# Replacements in an antibody Fv modelled against a WYL domain-containing protein

The target is a bacterial WYL domain-containing protein, and the sequence used may represent a single domain of it. The site comprises a helical segment, a nearby strand and the adjoining loops.

Target sequence: MLPNTIQLISQAIKEKRCIAVRYHDQRQIRVVEPHAVYTDERGELVMDGYQTRGHSASGRPPPFWRPFRMSKITAVSVLKETFQPRVAEGFSANRLKYRSGLVAIVQDSQPAFAYVYPAQTTEIGPHLPDGLRR

Starting Fv: VH: QVQLVQSGAEVKKPGSSVKVSCKASGYTFTSYVIHWVRQAPGQGLEWMGIIYPKDDFPYYNQRFKGRVTITADESTSTAYMELSSLRSEDTAVYYCARDGESSIALEYWGQGTLVTVSS VL: DIVMTQTPLSLSVTPGQPASISCRSSQSLVDIYGNTQLHWYLQKPGQSPQLLIYKVSNRASGVPDRFSGSGSGTDFTLKISRVEAEDVGVYYCMQSRQLPYTFGQGTKLEIK

Predicted complex (target, then binder):
């Protein structure tokens, strides 16, 4: 994992800014809307990202959701491009995976007194916390 | 407005199973987490687990060692809790409860379902 | 698991007098946004529990202002400024900082 990857992606989540990432040993860039960073059932850091551009190893064309293992991110840049949380595409802060080991999650633009509770979740990811069964 | 209405009391024999229902109304069922909590006679509250209806996979308190199954049916806005291999110690009132609007606090509670396990 | 410890377990109070209930957690309940995930419930005789206070000090809808919560980190207090007959029941603290969620043992409040 690159130095400061957690800090950079957490800041992008707070600011709702897109990121450009290089993933695994692939050289192609992916453009991703980072929605949450959390630990999975194995204690590994995962970023739930909505990929809007770029190639995937599976050939699946964007857009799609993908859990990015933070340890496999080899380059990251925070872009000027911003996003709104993809609620219509399945994001929910109430997903149970966000109730264990949460590091950062997007918050709605609510009135200043409205605090988005980190455990109010959405999202369908390929892996779940230890207490959740597939 | 928000209501959680549970199924009626049950009397069960040891070794059998019970399935308690919790019908939700007055809100969007799929937007909130449902908790299950039980209370043995004269005892405190014991948290059993949760489900988010958009997730098909609940979280269970491990003290129940795979005896509890929590499900949700979106089409009927109903959550279920099934407890298997019943023992006399499972005699309790079982509650469902919903998360609050701005917190993971149990803001709305069902009326409770008494399950009595006796030989 | 986070252990929640309430004291006292039983409390007998003259009507009109104050009451104070303590709750201690085995680890901090502060989350990544600085919110403290500590909640209080009242279970009146024969009823379901009801939410009184969420996130340490926020009163739930319809809860009288004679109920107040305070504390930080691991030490929390529920206070009733003037106990009334309708306040009898069992008070529980609860943490929702991490799974599995846990309750304190309960504090039974009675009128002398």
């Amino acid at each position: 994992m690159l130095p400061n990857t957690i800090q950079l992606i957490s800041q992008a989540i707070k600011e709702k800014r897109c990121i450009a990432v290089r993933y695994h040993d692939q050289r192609q860039i992916r453009v991703v809307e980072p929605h949450a960073v959390y630990t999975d059932e194995r204690g590994e850091l995962v970023m739930d990202g909505y990929q809007t551009r770029g190639h995937s190893a599976s050939g699946r064309p964007p857009p799609f959701w993908r859990p990015f293992r933070m340890s496999k991110i080899t380059a990251v840049s925070v872009l000027k491009e911003t996003f709104q949380p993809r609620v219509a595409e399945g994001f929910s802060a109430n997903r149970l995976k966000y109730r264990s080991g949460l590091v950062a999650i997007v918050q709605d633009s609510q009135p200043a007194f409205a605090y988005v509770y980190p455990a109010q979740t959405t999202e369908i990811g390929p892996h779940l916390p230890d207490g959740l069964r597939r | 407005q928000v209501q959680l209405v549970q199924s009626g009391a049950e009397v069960k024999k040891p070794g059998s199973s019970v399935k308690v229902s919790c019908k939700a109304s007055g809100y969007t069922f799929t937007s909130y987490v449902i908790h299950w909590v039980r209370q043995a006679p004269g005892q405190g509250l014991e948290w059993m687990g949760i489900i988010y209806p958009k997730d098909d996979f609940p979280y269970y308190n491990q003290r129940f060692k795979g005896r509890v199954t929590i499900t949700a049916d979106e089409s009927t806005s109903t959550a279920y809790m099934e407890l298997s291999s019943l023992r006399s110690e499972d005699t309790a009132v079982y509650y469902c409860a919903r998360d609050g609007e701005s917190s993971i606090a149990l803001e709305y509670w069902g009326q409770g379902t008494l399950v009595t396990v006796s030989s | 698991d986070i252990v929640m410890t309430q004291t006292p377990l039983s409390l007998s109070v003259t009507p009109g007098q104050p009451a104070s209930i303590s709750c201690r957690s085995s680890q901090s309940l502060v989350d990544i946004y600085g919110n403290t995930q500590l909640h209080w419930y009242l279970q009146k005789p024969g009823q379901s529990p009801q939410l009184l206070i969420y996130k340490v000090s926020n009163r739930a809808s319809g809860v009288p202002d004679r109920f107040s919560g305070s504390g930080s980190g691991t030490d929390f207090t529920l206070k009733i400024s003037r106990v009334e007959a309708e306040d009898v029941g069992v008070y529980y603290c609860m943490q929702s900082r991490q799974l599995p969620y846990t309750f304190g043992q309960g504090t039974k409040l009675e009128i002398k």

Residues are numbered sequentially along each chain. Antibody residues carry the prefix VH or VL, and all others belong to the target. Every structure and binding outcome described here is computed, and none is measured. Each mutant is made from, and compared with, the best design so far, called the parent.

## VH Y52D

VH Tyr52, in CDR-H2, hydrogen-bonds to target Ser92 and lies against Ser92, Asn94, Arg95 and Leu96. Replacement with aspartate improves predicted binding, and the mutant becomes the parent.

VH Asp52 forms a salt bridge with Arg95 and a hydrogen bond to the backbone of Leu96, against which it still rests. The pose shifts: the VH Thr30 backbone and VH Lys54 gain contacts with Arg95, VH Asp55 loses its packing and salt bridge there, and the VH Ser31 backbone loses its bond to Asn94. A short carboxylate probably suits this spot because it can engage both the arginine and the neighbouring main chain.

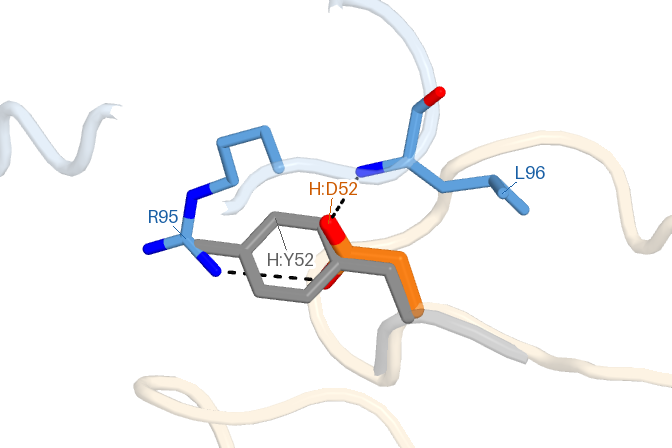
VH Y52D beside target Arg95 and Leu96, with the old side chain in gray overlaid on the new pose, the new one in orange and target residues in blue. Only one of the repeated predictions is pictured each time, with dashes for its possible hydrogen bonds; the text follows the consensus of the predictions, so the two can differ.

## VL Y33S

In CDR-L1, VL Tyr33 rests against target Ile105, Gln107 and Phe113. With serine in its place, predicted binding is improved, and the replacement is carried forward.

The Fv repositions, and VL Ser33 only grazes Ile105 and Gln107. The contacts do not explain the gain, although removing a rigid ring may let the rest of the interface settle more comfortably.

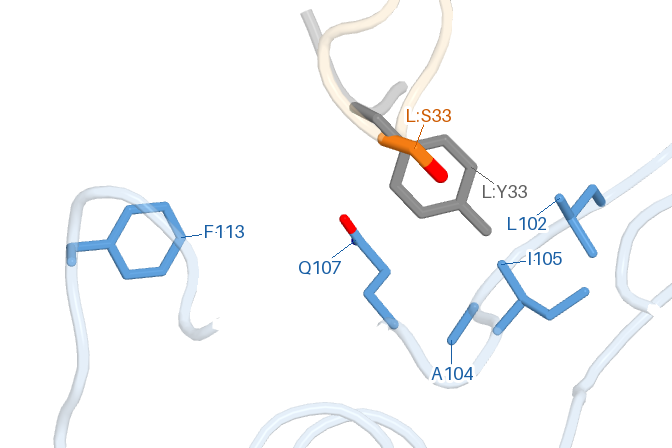
VL Y33S with target Leu102, Ala104, Ile105, Gln107 and Phe113.

## VH P58T

Threonine replaces VH Pro58, a CDR-H2 residue in marginal contact with target Leu96. Predicted binding is reduced, so the parent is retained.

VH Thr58 is just as peripheral to Leu96, but the pose changes. Proline restricts the backbone, and its contribution here may be to hold the loop in shape.

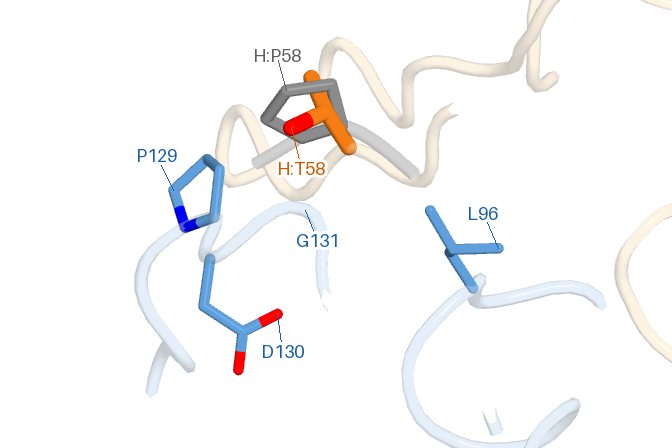
VH P58T with target Leu96, Pro129, Asp130 and Gly131.

## VH D52E

This mutant adds a methylene group to VH Asp52, which pairs with target Arg95 and contacts Leu96 through packing and a bond to its backbone. Glutamate reduces predicted binding, and aspartate stays.

VH Glu52 preserves these interactions and also lies against Arg95. VH Asp55 regains its salt bridge to that arginine, while VH Thr30 and VH Lys54 lose their contacts with it. Since the charge is the same, the longer side chain probably arranges the network around Arg95 less favourably.

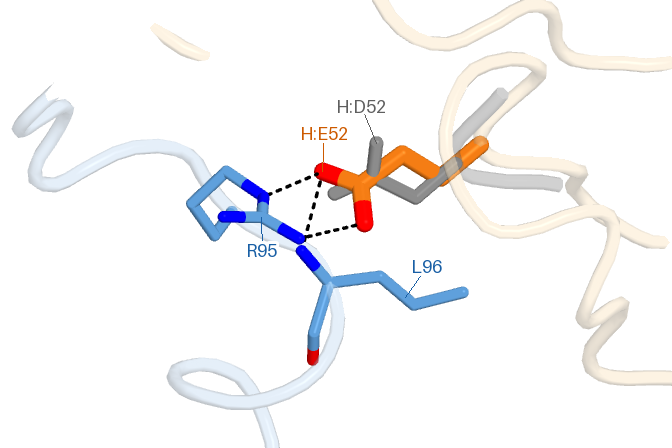
VH D52E beside target Arg95 and Leu96.

## VL Y101S

VL Tyr101, in CDR-L3, hydrogen-bonds to Arg99 on the target helix. Changing it to serine greatly reduces predicted binding, and the parent stands.

The mutant cannot be placed reliably on the target, so its contacts are unknown. Serine retains a hydroxyl but is probably too short to present it to Arg99.

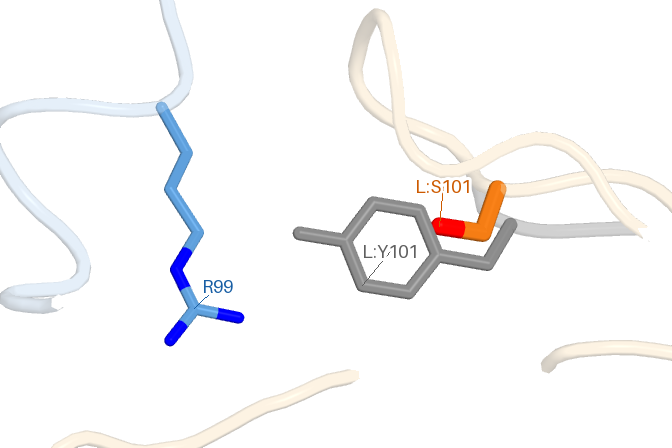
VL Y101S and target Arg99.

## VH D99P

VH Asp99, in CDR-H3, forms a salt bridge with target Arg99 and is replaced here by proline. Predicted binding is sharply reduced, and the mutant is set aside.

No dependable binding geometry emerges. Proline removes the negative charge and may also distort the loop, two effects that this mutant cannot separate.

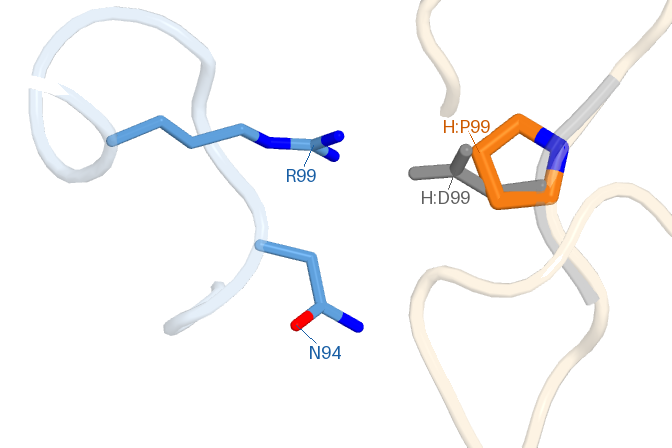
VH D99P, overlaid on the parent's pose, with target Asn94 and Arg99.

## VH I50Y

Tyrosine is introduced at VH Ile50, a CDR-H2 residue in hydrophobic contact with target Leu96. The result is a large reduction in predicted binding, and isoleucine is kept.

The modelled complex is too uncertain to assign contacts. A plausible explanation is that the space beside Leu96 accommodates a compact aliphatic group but not a long ring with a polar tip.

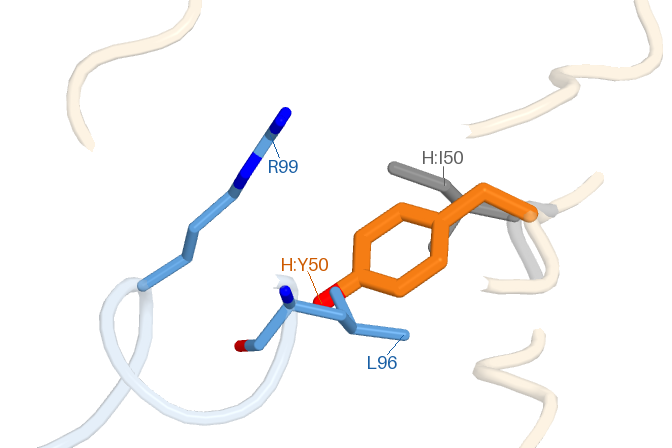
VH I50Y, overlaid on the parent's pose, with target Leu96 and Arg99.

## VH I104W

VH Ile104, in CDR-H3, sits against target Asn94 and Arg99. When it becomes tryptophan, predicted binding is strongly reduced, and the replacement is dropped.

VH Trp104 hydrogen-bonds to Asn94 and remains against Arg99, while VH Asp52 gains packing with Arg95. These contacts do not account for the loss. The broad, rigid indole may fit poorly in a way that a new hydrogen bond cannot offset.

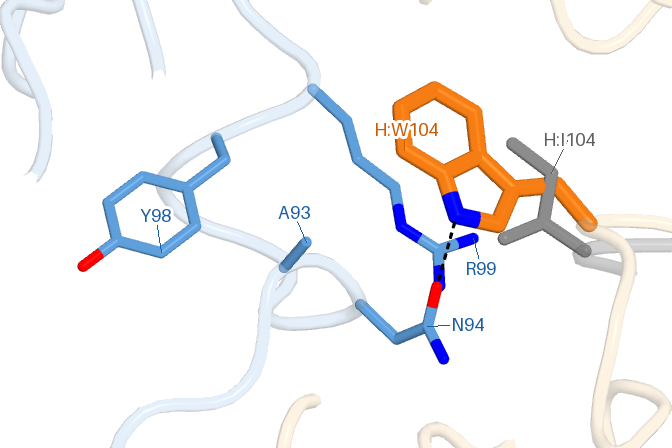
VH I104W among target Ala93, Asn94, Tyr98 and Arg99.

## VL Y101D

Aspartate takes the place of VL Tyr101, the CDR-L3 hydrogen-bond partner of target Arg99. This mutant shows greatly reduced predicted binding and is not kept.

Its position on the target is unresolved. Although a carboxylate could in principle pair with arginine, charge apparently cannot substitute for the reach and shape of tyrosine.

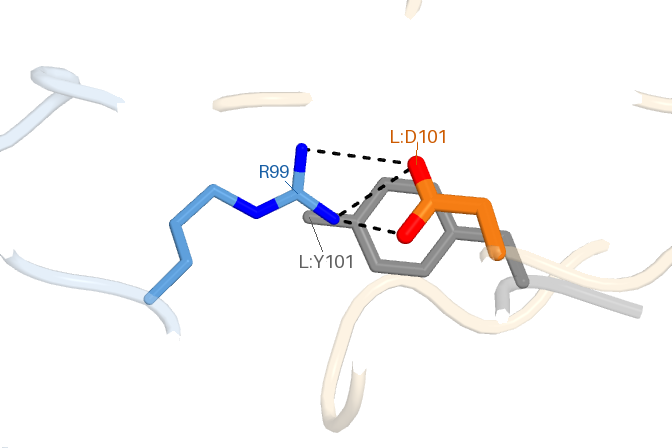
VL Y101D and target Arg99.

## VH D99G

Glycine removes the side chain through which VH Asp99 pairs with target Arg99. Predicted binding is reduced by a wide margin, leaving the parent in place.

The prediction yields no trustworthy pose. Glycine loosens a backbone whereas proline stiffens it, so their similar outcomes suggest the missing carboxylate as a shared cause.

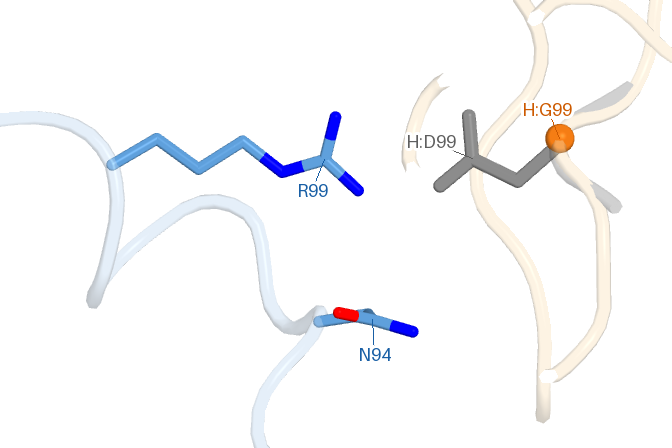
VH D99G, overlaid on the parent's pose, with target Asn94 and Arg99.

## VL S33Q

VL Ser33, which lightly brushes target Ile105 and Gln107, is replaced by glutamine. Predicted binding is essentially unchanged, and the parent keeps serine.

In a shifted pose, VL Gln33 lies against both residues and its backbone hydrogen-bonds to Gln107. The added contact brings no evident benefit. Together with the tyrosine result, this suggests that small or flexible polar groups fit here more easily than an aromatic ring.

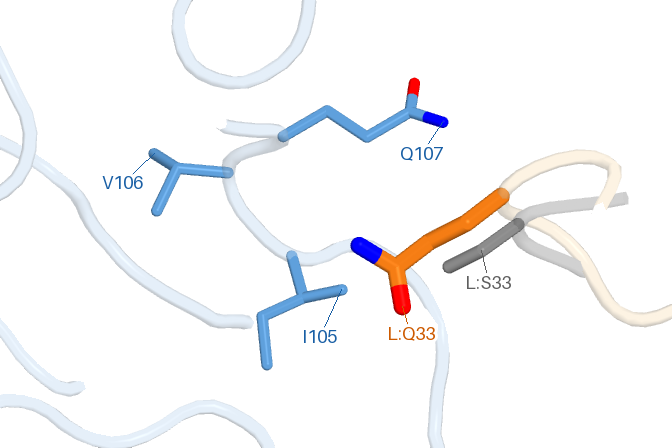
VL S33Q beside target Ile105, Val106 and Gln107.

## VL Y101W

This mutant exchanges VL Tyr101, hydrogen-bonded to target Arg99, for tryptophan. Predicted binding is severely reduced, and tyrosine is retained.

No bound arrangement can be assigned with confidence. Tryptophan is aromatic, but it is larger and lacks an oxygen to accept a bond from arginine. Taken with serine and aspartate, it suggests that the position needs a hydroxyl held at the distance the tyrosine ring provides.

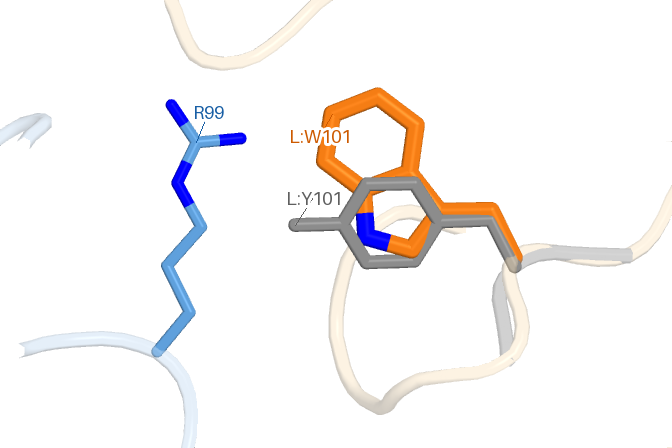
VL Y101W, overlaid on the parent's pose, with target Arg99.

## VH D99N

Asparagine substitutes a neutral amide for the VH Asp99 carboxylate that pairs with target Arg99. The replacement greatly reduces predicted binding and is not carried forward.

The mutant has no reliable placement on the target. Because asparagine nearly matches aspartate in size and shape, this is the clearest indication that the charge itself matters.

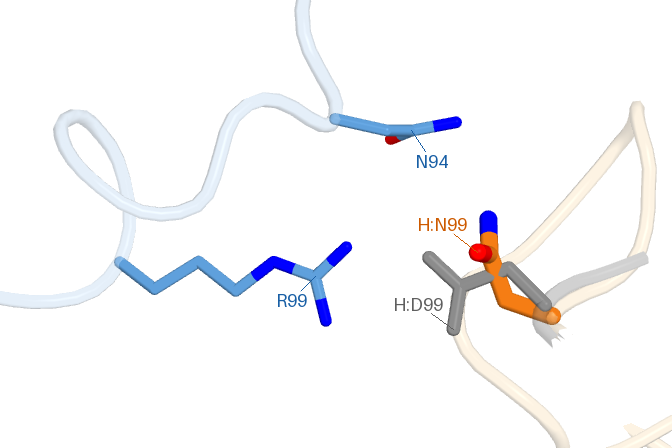
VH D99N, overlaid on the parent's pose, with target Asn94 and Arg99.

## VH F57S

VH Phe57, in CDR-H2, makes only glancing contact with target Leu96. Serine at this position improves predicted binding, and the mutant becomes the parent.

The pose shifts, but VH Ser57 remains at the fringe of Leu96, so direct contact offers no explanation. Removing a bulky, little-used ring may allow the loop to sit more favourably.

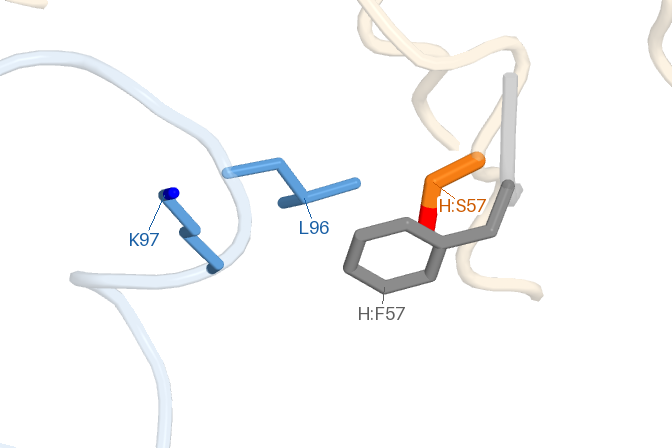
VH F57S near target Leu96 and Lys97.

## VH I104R

Arginine replaces VH Ile104, which lies against target Asn94 and Arg99. Predicted binding is about the same, and isoleucine remains.

VH Arg104 hydrogen-bonds to Asn94 and the backbone of Ala93. It also rests against Arg99, bringing two positive charges close together, so the new bonds and the repulsion may roughly cancel. Tolerance of this long, flexible residue suggests that the difficulty with tryptophan is its rigid bulk.

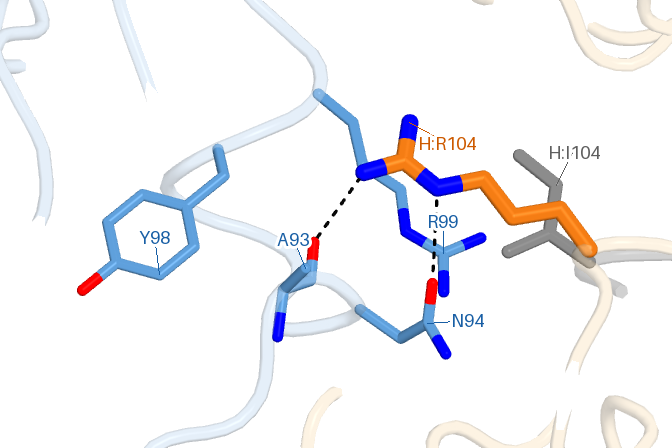
VH I104R among target Ala93, Asn94, Tyr98 and Arg99.

## VH Y52D/F57S with VL Y33S

The best design in the series combines VH Y52D/F57S with VL Y33S. Its predicted binding is greatly improved over that of the starting Fv, and its interface is modelled with moderate confidence.

Sequence of this Fv: VH: QVQLVQSGAEVKKPGSSVKVSCKASGYTFTSYVIHWVRQAPGQGLEWMGIIDPKDDSPYYNQRFKGRVTITADESTSTAYMELSSLRSEDTAVYYCARDGESSIALEYWGQGTLVTVSS VL: DIVMTQTPLSLSVTPGQPASISCRSSQSLVDISGNTQLHWYLQKPGQSPQLLIYKVSNRASGVPDRFSGSGSGTDFTLKISRVEAEDVGVYYCMQSRQLPYTFGQGTKLEIK

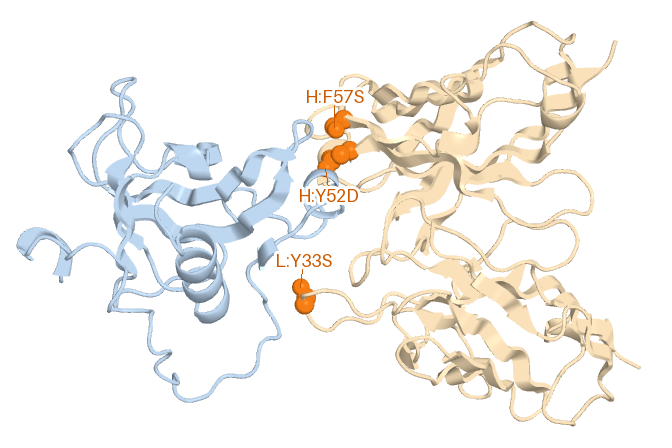
The whole complex, with the target in pale blue, the Fv in pale orange and the side chains of VH Y52D/F57S and VL Y33S as orange spheres.

## What the predictions favour at this site

The modelled interface centres on target Arg99, which forms a salt bridge with VH Asp99 and a hydrogen bond with VL Tyr101 while VH Val33, VH Ile104 and VL Leu99 surround it. The predictions favour keeping both the aspartate and the tyrosine, since every tested replacement of either is very costly.

At target Arg95 and Leu96, they favour a short acid at VH position 52 and a compact hydrophobic residue at VH position 50. VH Lys54 and the backbones of VH Thr30 and VH Ser31 also engage Arg95. Along the strand, VL Ile32 covers Leu102, Val103 and Ala104, though its role is untested. Beside it, a polar, nonaromatic residue is preferred, and VL Ser33 hydrogen-bonds to Gln107 in the best design. At the edge of the interface, serine is favoured over phenylalanine at VH position 57, and proline over threonine at VH position 58.

The predictions argue against neutralising VH Asp99, lengthening VH Asp52, or placing large rings at VH positions 50 and 104. Overall, they favour well-placed partners for the target's Arg95 and Arg99, surrounded by side chains of modest bulk.